Numbering runs straight along each chain as shown, so it may differ from standard antibody schemes.

The target, a HicA family toxin from Leuconostoc mesenteroides: MSKFEKKVAKMRNNPQGWGIDDLRPVFERYGFVEGPANPGSHVSFSHPKLEKINTIPVHKPIKPVYVKQLIDQIDYLEENKLCVI

The starting antibody, as its VH and VL: VH: EVQLQESGPSLVKPSQTLSLTCSVTGDVEYVNSVSWIRKFPGNKLEYMGYIFDDGDIDYHPSLKSRISITRDTSKNQHYLQLSSVTTEDTATYYCANFDLQYWGEGTLVTVSA VL: DIVLTQSPATLSVTPGDSVSLSCRASQSISKFLHWYQQKSHESPRLLIKYASNLLSGIPSRFSGSGSGTDFTLSINSVETEDFGMYFCQQVQSLPYTFGGGTKLEIK

HicA toxins typically cut messenger RNA. The antibody sits on an exposed strand region of the target (His42, Ser44, Asn54, Thr55, Pro57), the neighbouring loops, and a helix carrying Val65, Tyr66 and Gln69. VH covers Thr55, Pro57, Lys63 and Tyr66; VL covers Gly35 and Pro36, then the stretch from Ser46 to Ile53. Lysines at 52, 60 and 63 make much of this surface positive.

Structures and outcomes alike are computed: the effect of each change is inferred from how a structure prediction model rates the interface, and nothing is measured. Each design starts from the running best and is judged against it.

## VH D54P / VL K49I

Q: VH Asp54 packs on target Pro57 and His59 and hydrogen-bonds to His59. VL Lys49 hydrogen-bonds to Ser46 and to the backbone of His47 and Leu50, and packs on Ile53. Can D54P/K49I be regarded as beneficial for engagement of the target?

A: No, it is predicted to be inconsequential, and the running best stays. Pro54 finds no steady contact, and Ile49 keeps only the packing on Ile53. The pose shifts, bringing VH Tyr30 onto Gln69 and VH Gln101 onto Ile53, which may offset the lost polar contacts.

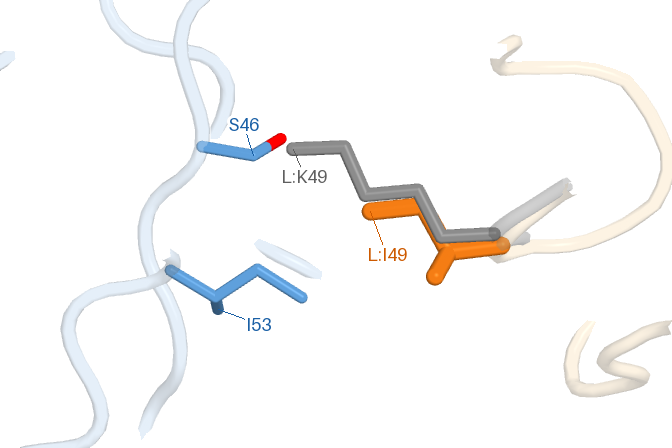
VL K49I beside target Ser46 and Ile53, with the old side chain gray, the new one orange and the target blue. The close-ups each come from a single predicted structure, whose polar contacts are dashed; the text follows the consensus of the predictions, so the two can differ.

## VL K31W / K49L

Q: VL Lys31 only grazes target Val33, while Lys49 holds its hydrogen bonds to the Ser46–Leu50 stretch and packs on Ile53. Which better describes the K31W/K49L variant: a stronger binder than the running best, or a weaker one?

A: A weaker one, by prediction, so it is set aside. Trp31 makes no steady contact, and Leu49 packs on Ile53 without the hydrogen bonds. A nonpolar side chain cannot replace those bonds, which may explain the loss, though two mutations share it and Ile49 came through level in other company.

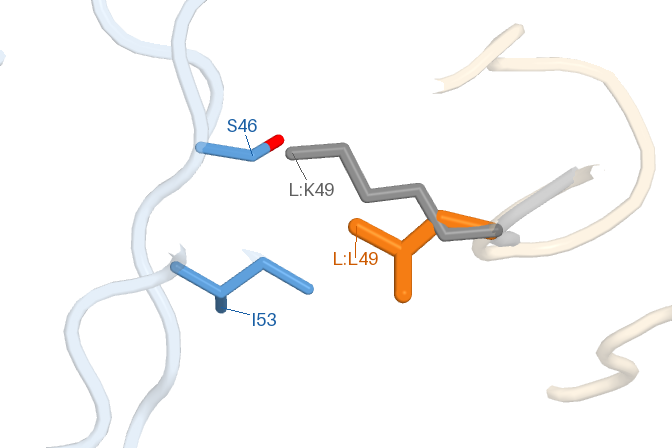
VL K49L beside target Ser46 and Ile53.

## VL F32D

Q: VL Phe32 lays its ring against target Gly35 and Pro36. Does F32D make the binder–target association less stable?

A: Yes, the association is predicted to become much less stable, and the running best is unchanged. The model no longer places the antibody with confidence, so no new contacts can be read. The likely reason is that a charged side chain replaces an aromatic one against proline and glycine.

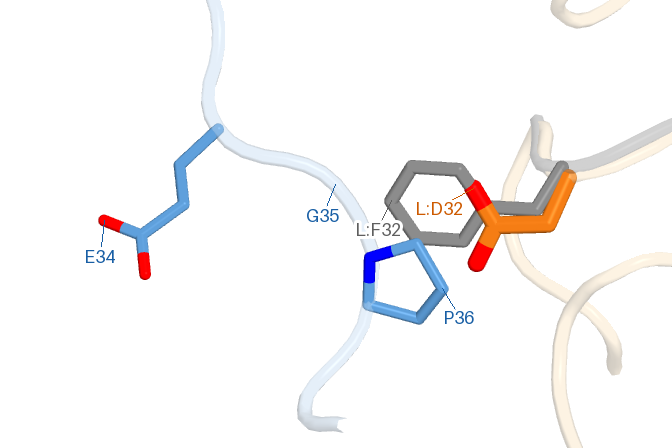
VL F32D beside target Glu34, Gly35 and Pro36.

## VH D56S / VL F32Q

Q: VH Asp56 lies at the edge of target Ser41 and His42, and VL Phe32 again packs on Gly35 and Pro36. Can D56S/F32Q be regarded as beneficial for engagement of the target?

A: No, it is predicted to be strongly detrimental, and it is dropped. Confidence in the pose is lost here too. Glutamine is uncharged but still polar and not aromatic, which may suit Pro36 poorly; this design alone cannot say how much D56S contributes.

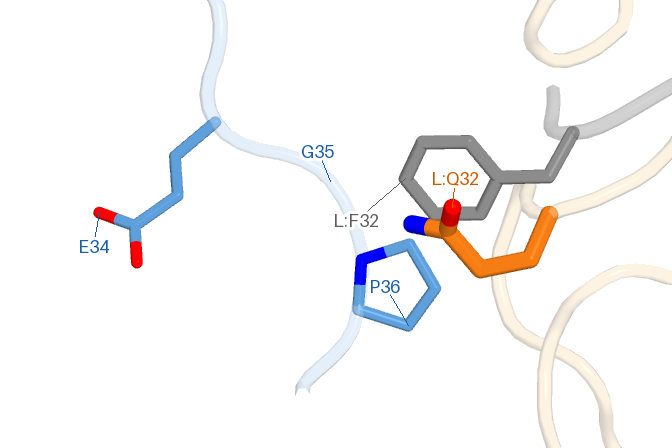
VL F32Q beside target Glu34, Gly35 and Pro36.

## VH D53M / VL H34L / Y50L

Q: VH Asp53 forms a salt bridge with target Lys63 and hydrogen-bonds to Tyr66. VL His34 lightly touches Ile53, and VL Tyr50 packs on Ser46. Which better describes the D53M/H34L/Y50L variant: a stronger binder than the running best, or a weaker one?

A: A far weaker one, the model expects, and the running best stands. The variant has no dependable pose to inspect. Methionine carries no charge to pair with Lys63, a plausible part of the loss, but three mutations arrive together and none can be singled out.

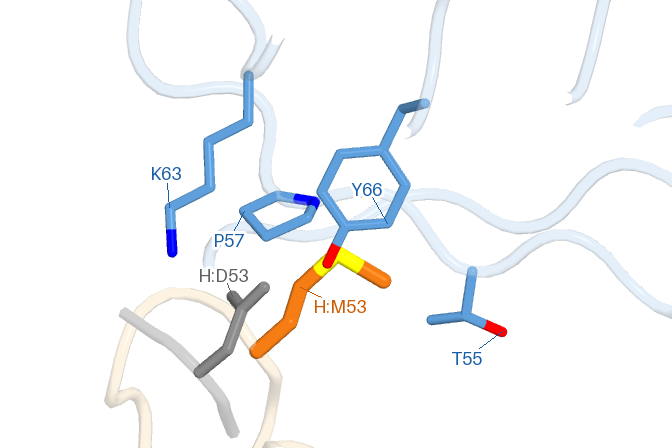
VH D53M beside target Thr55, Pro57, Lys63 and Tyr66.

## VH F98L

Q: VH Phe98 packs on target His42 and Thr55. Does F98L make the binder–target association less stable?

A: No, predicted stability is about the same, and the running best is kept. Leu98 still packs on Thr55 but leaves His42. VH Asn32 loses its hydrogen bond to Tyr66, while VH Asp53 now packs on that tyrosine. Leucine is also nonpolar, which probably explains why the change is tolerated.

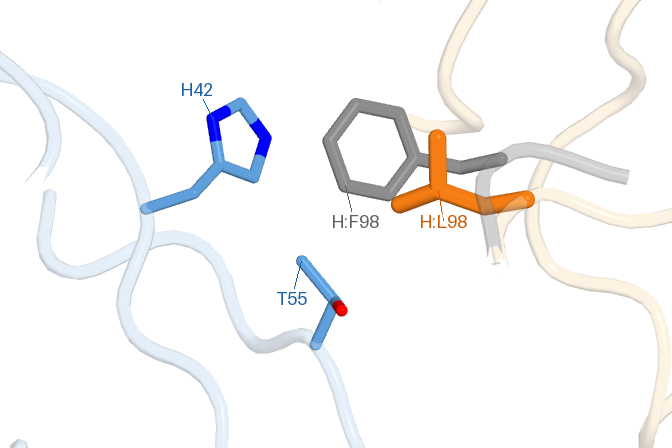
VH F98L beside target His42 and Thr55.

## VH D56S

Q: VH Asp56, seen earlier in a pair, has only slight contact with target Ser41 and His42. Can D56S on its own be regarded as beneficial for engagement of the target?

A: No, it is predicted to be inconsequential, and the running best remains. Ser56 gains a hydrogen bond to His42, a small polar contact that may make up for the lost acid. Since D56S is harmless alone, F32Q probably accounts for most of the earlier pair's loss.

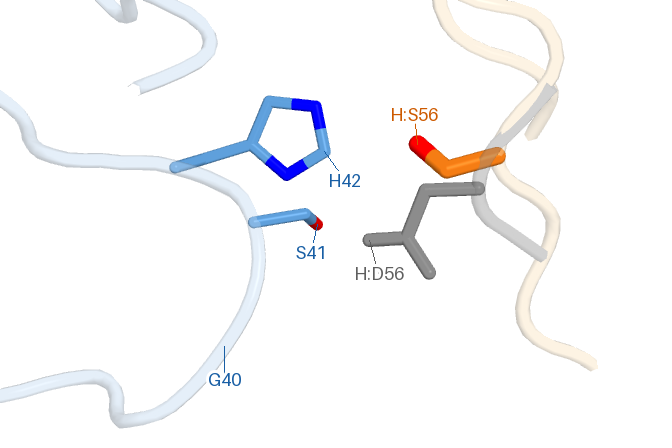
VH D56S beside target Gly40, Ser41 and His42.

## VH E29F / F98N / D99Q

Q: VH Glu29 sits loosely near target Val65 and Gln69, Phe98 packs on His42 and Thr55, and Asp99 packs on Ile53 and hydrogen-bonds to Thr55. Which better describes the E29F/F98N/D99Q variant: a stronger binder than the running best, or a weaker one?

A: A much weaker one, by prediction, and it goes no further. The model cannot settle on a pose. Asn98 is polar where leucine, a nonpolar replacement, was tolerated, so it is one suspect; the loss cannot be divided among the three.

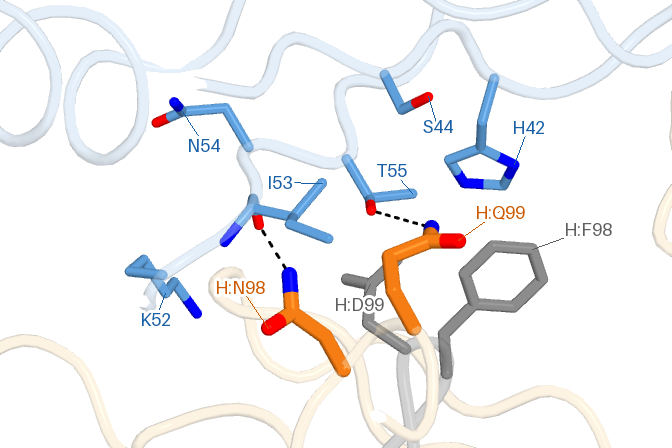
VH F98N and D99Q beside target His42, Ser44, Lys52, Ile53, Asn54 and Thr55.

## VL N53D

Q: VL Asn53 packs on target Pro48. Does N53D make the binder–target association less stable?

A: No, the association is predicted to become far more stable, and N53D joins the running best. Asp53 simply packs on Pro48 as asparagine did, so the contacts do not explain the gain. A negative charge facing a lysine-rich surface may help at longer range, but no new salt bridge appears.

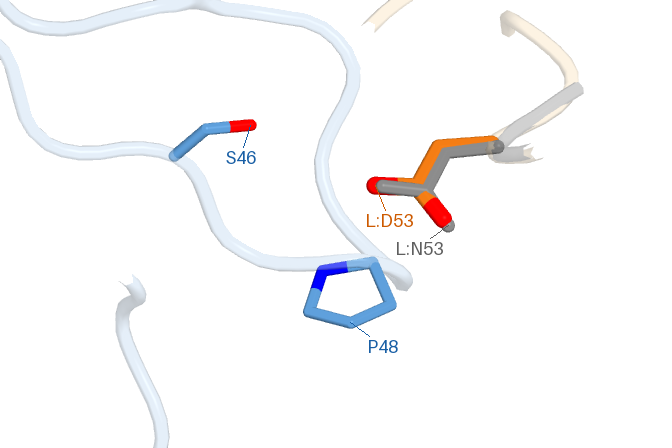
VL N53D beside target Ser46 and Pro48.

## VL F32L

Q: VL Phe32 still packs on target Gly35 and Pro36. Can F32L be regarded as beneficial for engagement of the target?

A: No, it is predicted to be severely detrimental, and the running best holds. Leu32 keeps Pro36 but loses Gly35. Nearby, VL Tyr50 leaves Ser46, and VL Lys49 packs on Ser46 instead of hydrogen-bonding to it. Leucine is nonpolar but not aromatic, so the ring itself seems to matter, which also fits the aspartate and glutamine results.

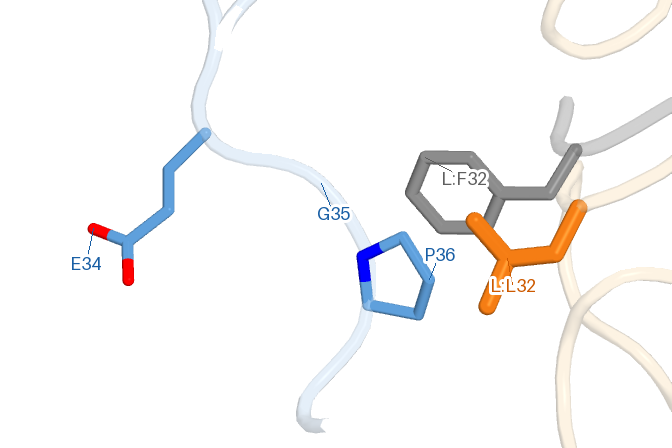
VL F32L beside target Glu34, Gly35 and Pro36.

## VL Y50Q / Y96H

Q: VL Tyr50 packs on target Ser46, and VL Tyr96 comes only marginally close to Asn38. Which better describes the Y50Q/Y96H variant: a stronger binder than the running best, or a weaker one?

A: A weaker one, the model predicts, and neither mutation is kept. Gln50 hardly reaches Ser46, His96 has no steady contact, and VL Lys49 loses its hydrogen bond to Ser46. VH Asp56 gains one to His42. Losing tyrosine's aromatic ring at position 50 may contribute, but the pair is not separated.

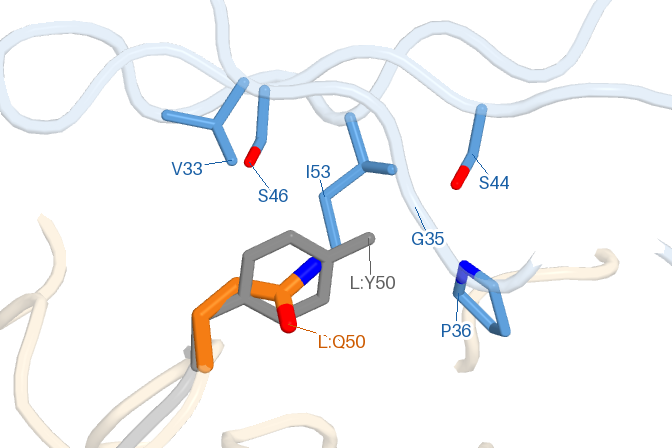
VL Y50Q beside target Val33, Gly35, Pro36, Ser44, Ser46 and Ile53.

## VH F52L / VL K49F / V91I

Q: VH Phe52 packs on target His42, Thr55 and Pro57. VL Lys49 hydrogen-bonds to Ser46 and the backbone of His47 and Leu50, and VL Val91 skirts Pro36. Does F52L/K49F/V91I make the binder–target association less stable?

A: Yes, the association is predicted to become far less stable, and the running best survives. No trustworthy pose remains. Phenylalanine cannot supply lysine's charge or hydrogen bonds, a possible factor, but F52L and V91I change at the same time.

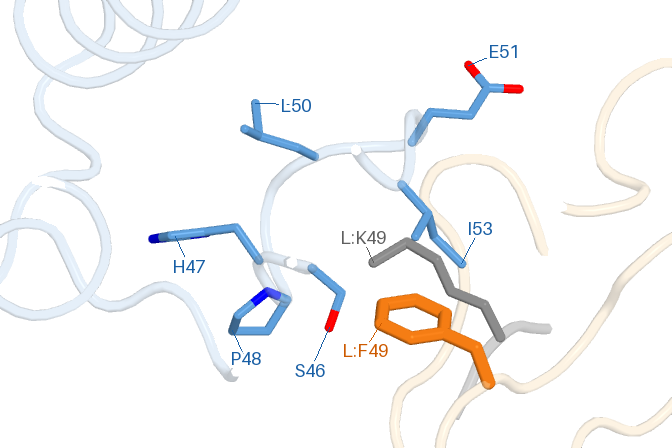
VL K49F beside target Ser46, His47, Pro48, Leu50, Glu51 and Ile53.

## VH L100I / VL V91I

Q: VH Leu100 has no steady target contact, and VL Val91 merely brushes target Pro36. Can L100I/V91I be regarded as beneficial for engagement of the target?

A: Yes, it is predicted to be beneficial, and both mutations enter the running best. Yet Ile100 still has no steady contact and Ile91 still only brushes Pro36. Both swaps keep a nonpolar side chain, and the contacts do not explain the gain.

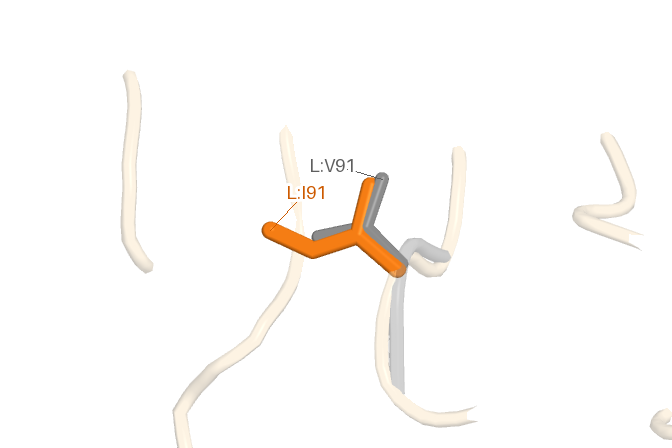
VL V91I, with no target residue close enough to be drawn.

## VH S33Q / D58N / Q101P

Q: VH Ser33 and Asp58 have no steady target contact. VH Gln101 packs on target Ile53 and hydrogen-bonds to the backbone of Glu51 and Ile53. Which better describes the S33Q/D58N/Q101P variant: a stronger binder than the running best, or a weaker one?

A: A stronger binder, by prediction, so all three mutations are carried forward. Pro101 packs on Glu51 without the hydrogen bonds, while Gln33 and Asn58 stay out of contact. Elsewhere VH Tyr30 moves from Lys52 to Val65, Asn32 packs on Tyr66, and Asp54 hydrogen-bonds to His42, but Phe52 and Asp54 both leave Pro57. These mixed changes do not show which mutation helps.

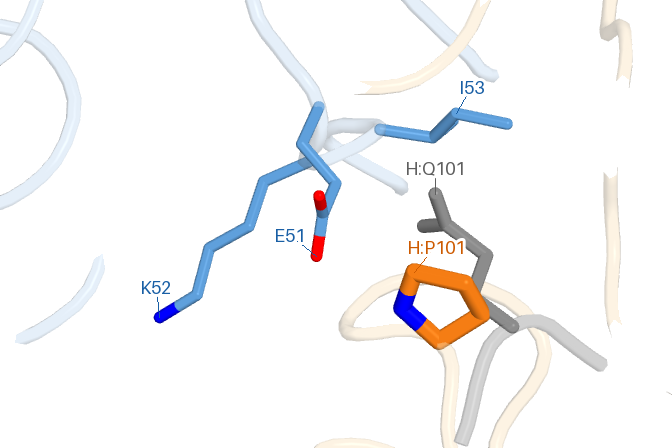
VH Q101P beside target Glu51, Lys52 and Ile53.

## VL K49G / L55F

Q: VL Lys49 hydrogen-bonds to target Ser46 and the backbone of His47 and Leu50, and packs on Glu51 and Ile53. VL Leu55 packs on Glu51. Does K49G/L55F make the binder–target association less stable?

A: Yes, the association is predicted to become less stable, and the running best is retained. Gly49 touches nothing steadily, Phe55 has only loose contact with Glu51 and Ile53, and VL Asp53 loses Pro48. Glycine has no side chain to replace lysine's contacts, a likely contributor, though L55F may share the blame.

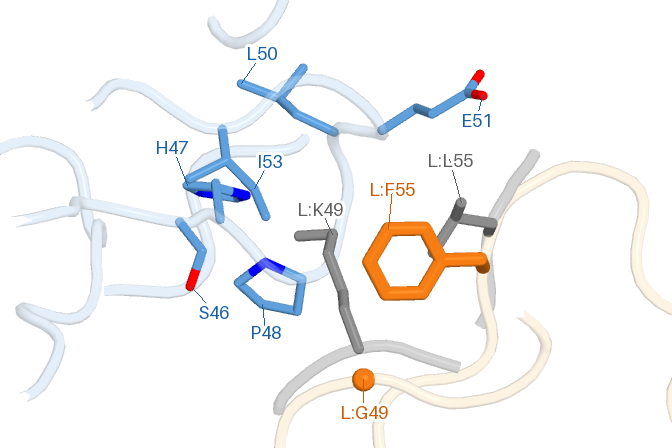
VL K49G and L55F beside target Ser46, His47, Pro48, Leu50, Glu51 and Ile53.

## VH F52V / D53R / VL D53S

Q: VH Phe52 packs on target His42 and Thr55, VH Asp53 forms a salt bridge with Lys63 and hydrogen-bonds to Tyr66, and VL Asp53 packs on Pro48. Can F52V/D53R/D53S be regarded as beneficial for engagement of the target?

A: No, it is predicted to be profoundly detrimental, and the running best is not replaced. Val52 and Ser53 keep only faint contact. Arg53 packs on Val65 and Tyr66, but the salt bridge is gone. New hydrogen bonds to Gln69 and Asp72 do not rescue the design. Arginine shares Lys63's positive charge, so repulsion is a likely factor among three.

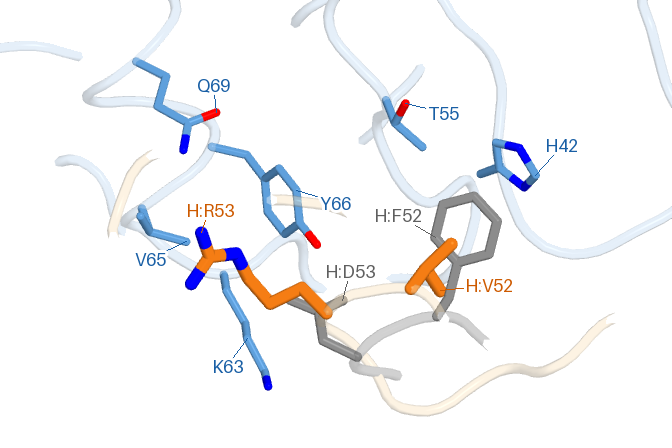
VH F52V and D53R beside target His42, Thr55, Lys63, Val65, Tyr66 and Gln69.

## The design that remains

The overall best carries VL N53D and V91I with VH S33Q, D58N, L100I and Q101P, and is predicted to bind far better than the start: VH: EVQLQESGPSLVKPSQTLSLTCSVTGDVEYVNQVSWIRKFPGNKLEYMGYIFDDGDINYHPSLKSRISITRDTSKNQHYLQLSSVTTEDTATYYCANFDIPYWGEGTLVTVSA VL: DIVLTQSPATLSVTPGDSVSLSCRASQSISKFLHWYQQKSHESPRLLIKYASDLLSGIPSRFSGSGSGTDFTLSINSVETEDFGMYFCQQIQSLPYTFGGGTKLEIK

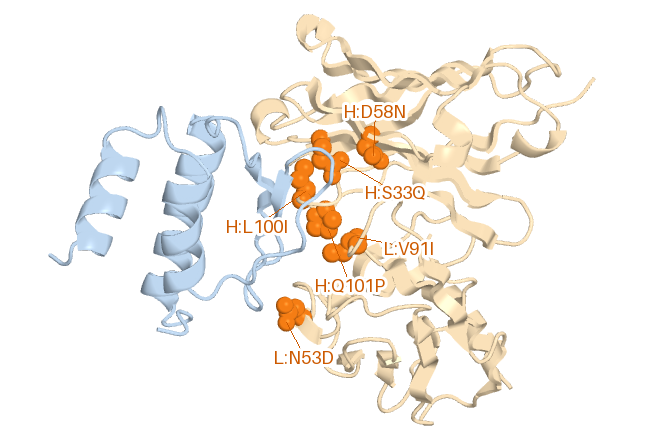
The whole final complex, target pale blue and binder pale orange, with the side chains that differ from the start as orange spheres.

## Reading the site as a whole

Q: What does this target want from a binder?

A: The predictions favor, most clearly, an aromatic side chain at VL 32 against Gly35 and Pro36. Aspartate and leucine each fail there alone, and glutamine fails beside a mutation that is harmless by itself.

They also favor acids facing the lysines. VH Asp53 pairs with Lys63, and both designs that remove it do far worse, though always in company. In the final model VH Asp54 pairs with Lys60; proline was level there, but only in the starting background and alongside K49I. At VL 53, aspartate is the clearest single gain, for reasons the contacts leave open.

VL Lys49 looks worth keeping for its hydrogen bonds around Ser46 to Leu50. Leucine, phenylalanine and glycine all appear in weaker designs, but isoleucine appears in a level one, and none is tested alone. VH Phe52 and VL Tyr50 also look best left aromatic, again on combined evidence. VH 98 accepts leucine, so a nonpolar side chain seems enough, and VH 56 accepts serine.

What to avoid, then, is a polar or merely greasy replacement at VL 32, and a positive charge facing Lys63. The gains from the grouped VH and VL mutations are best treated as packages until each change is tested separately.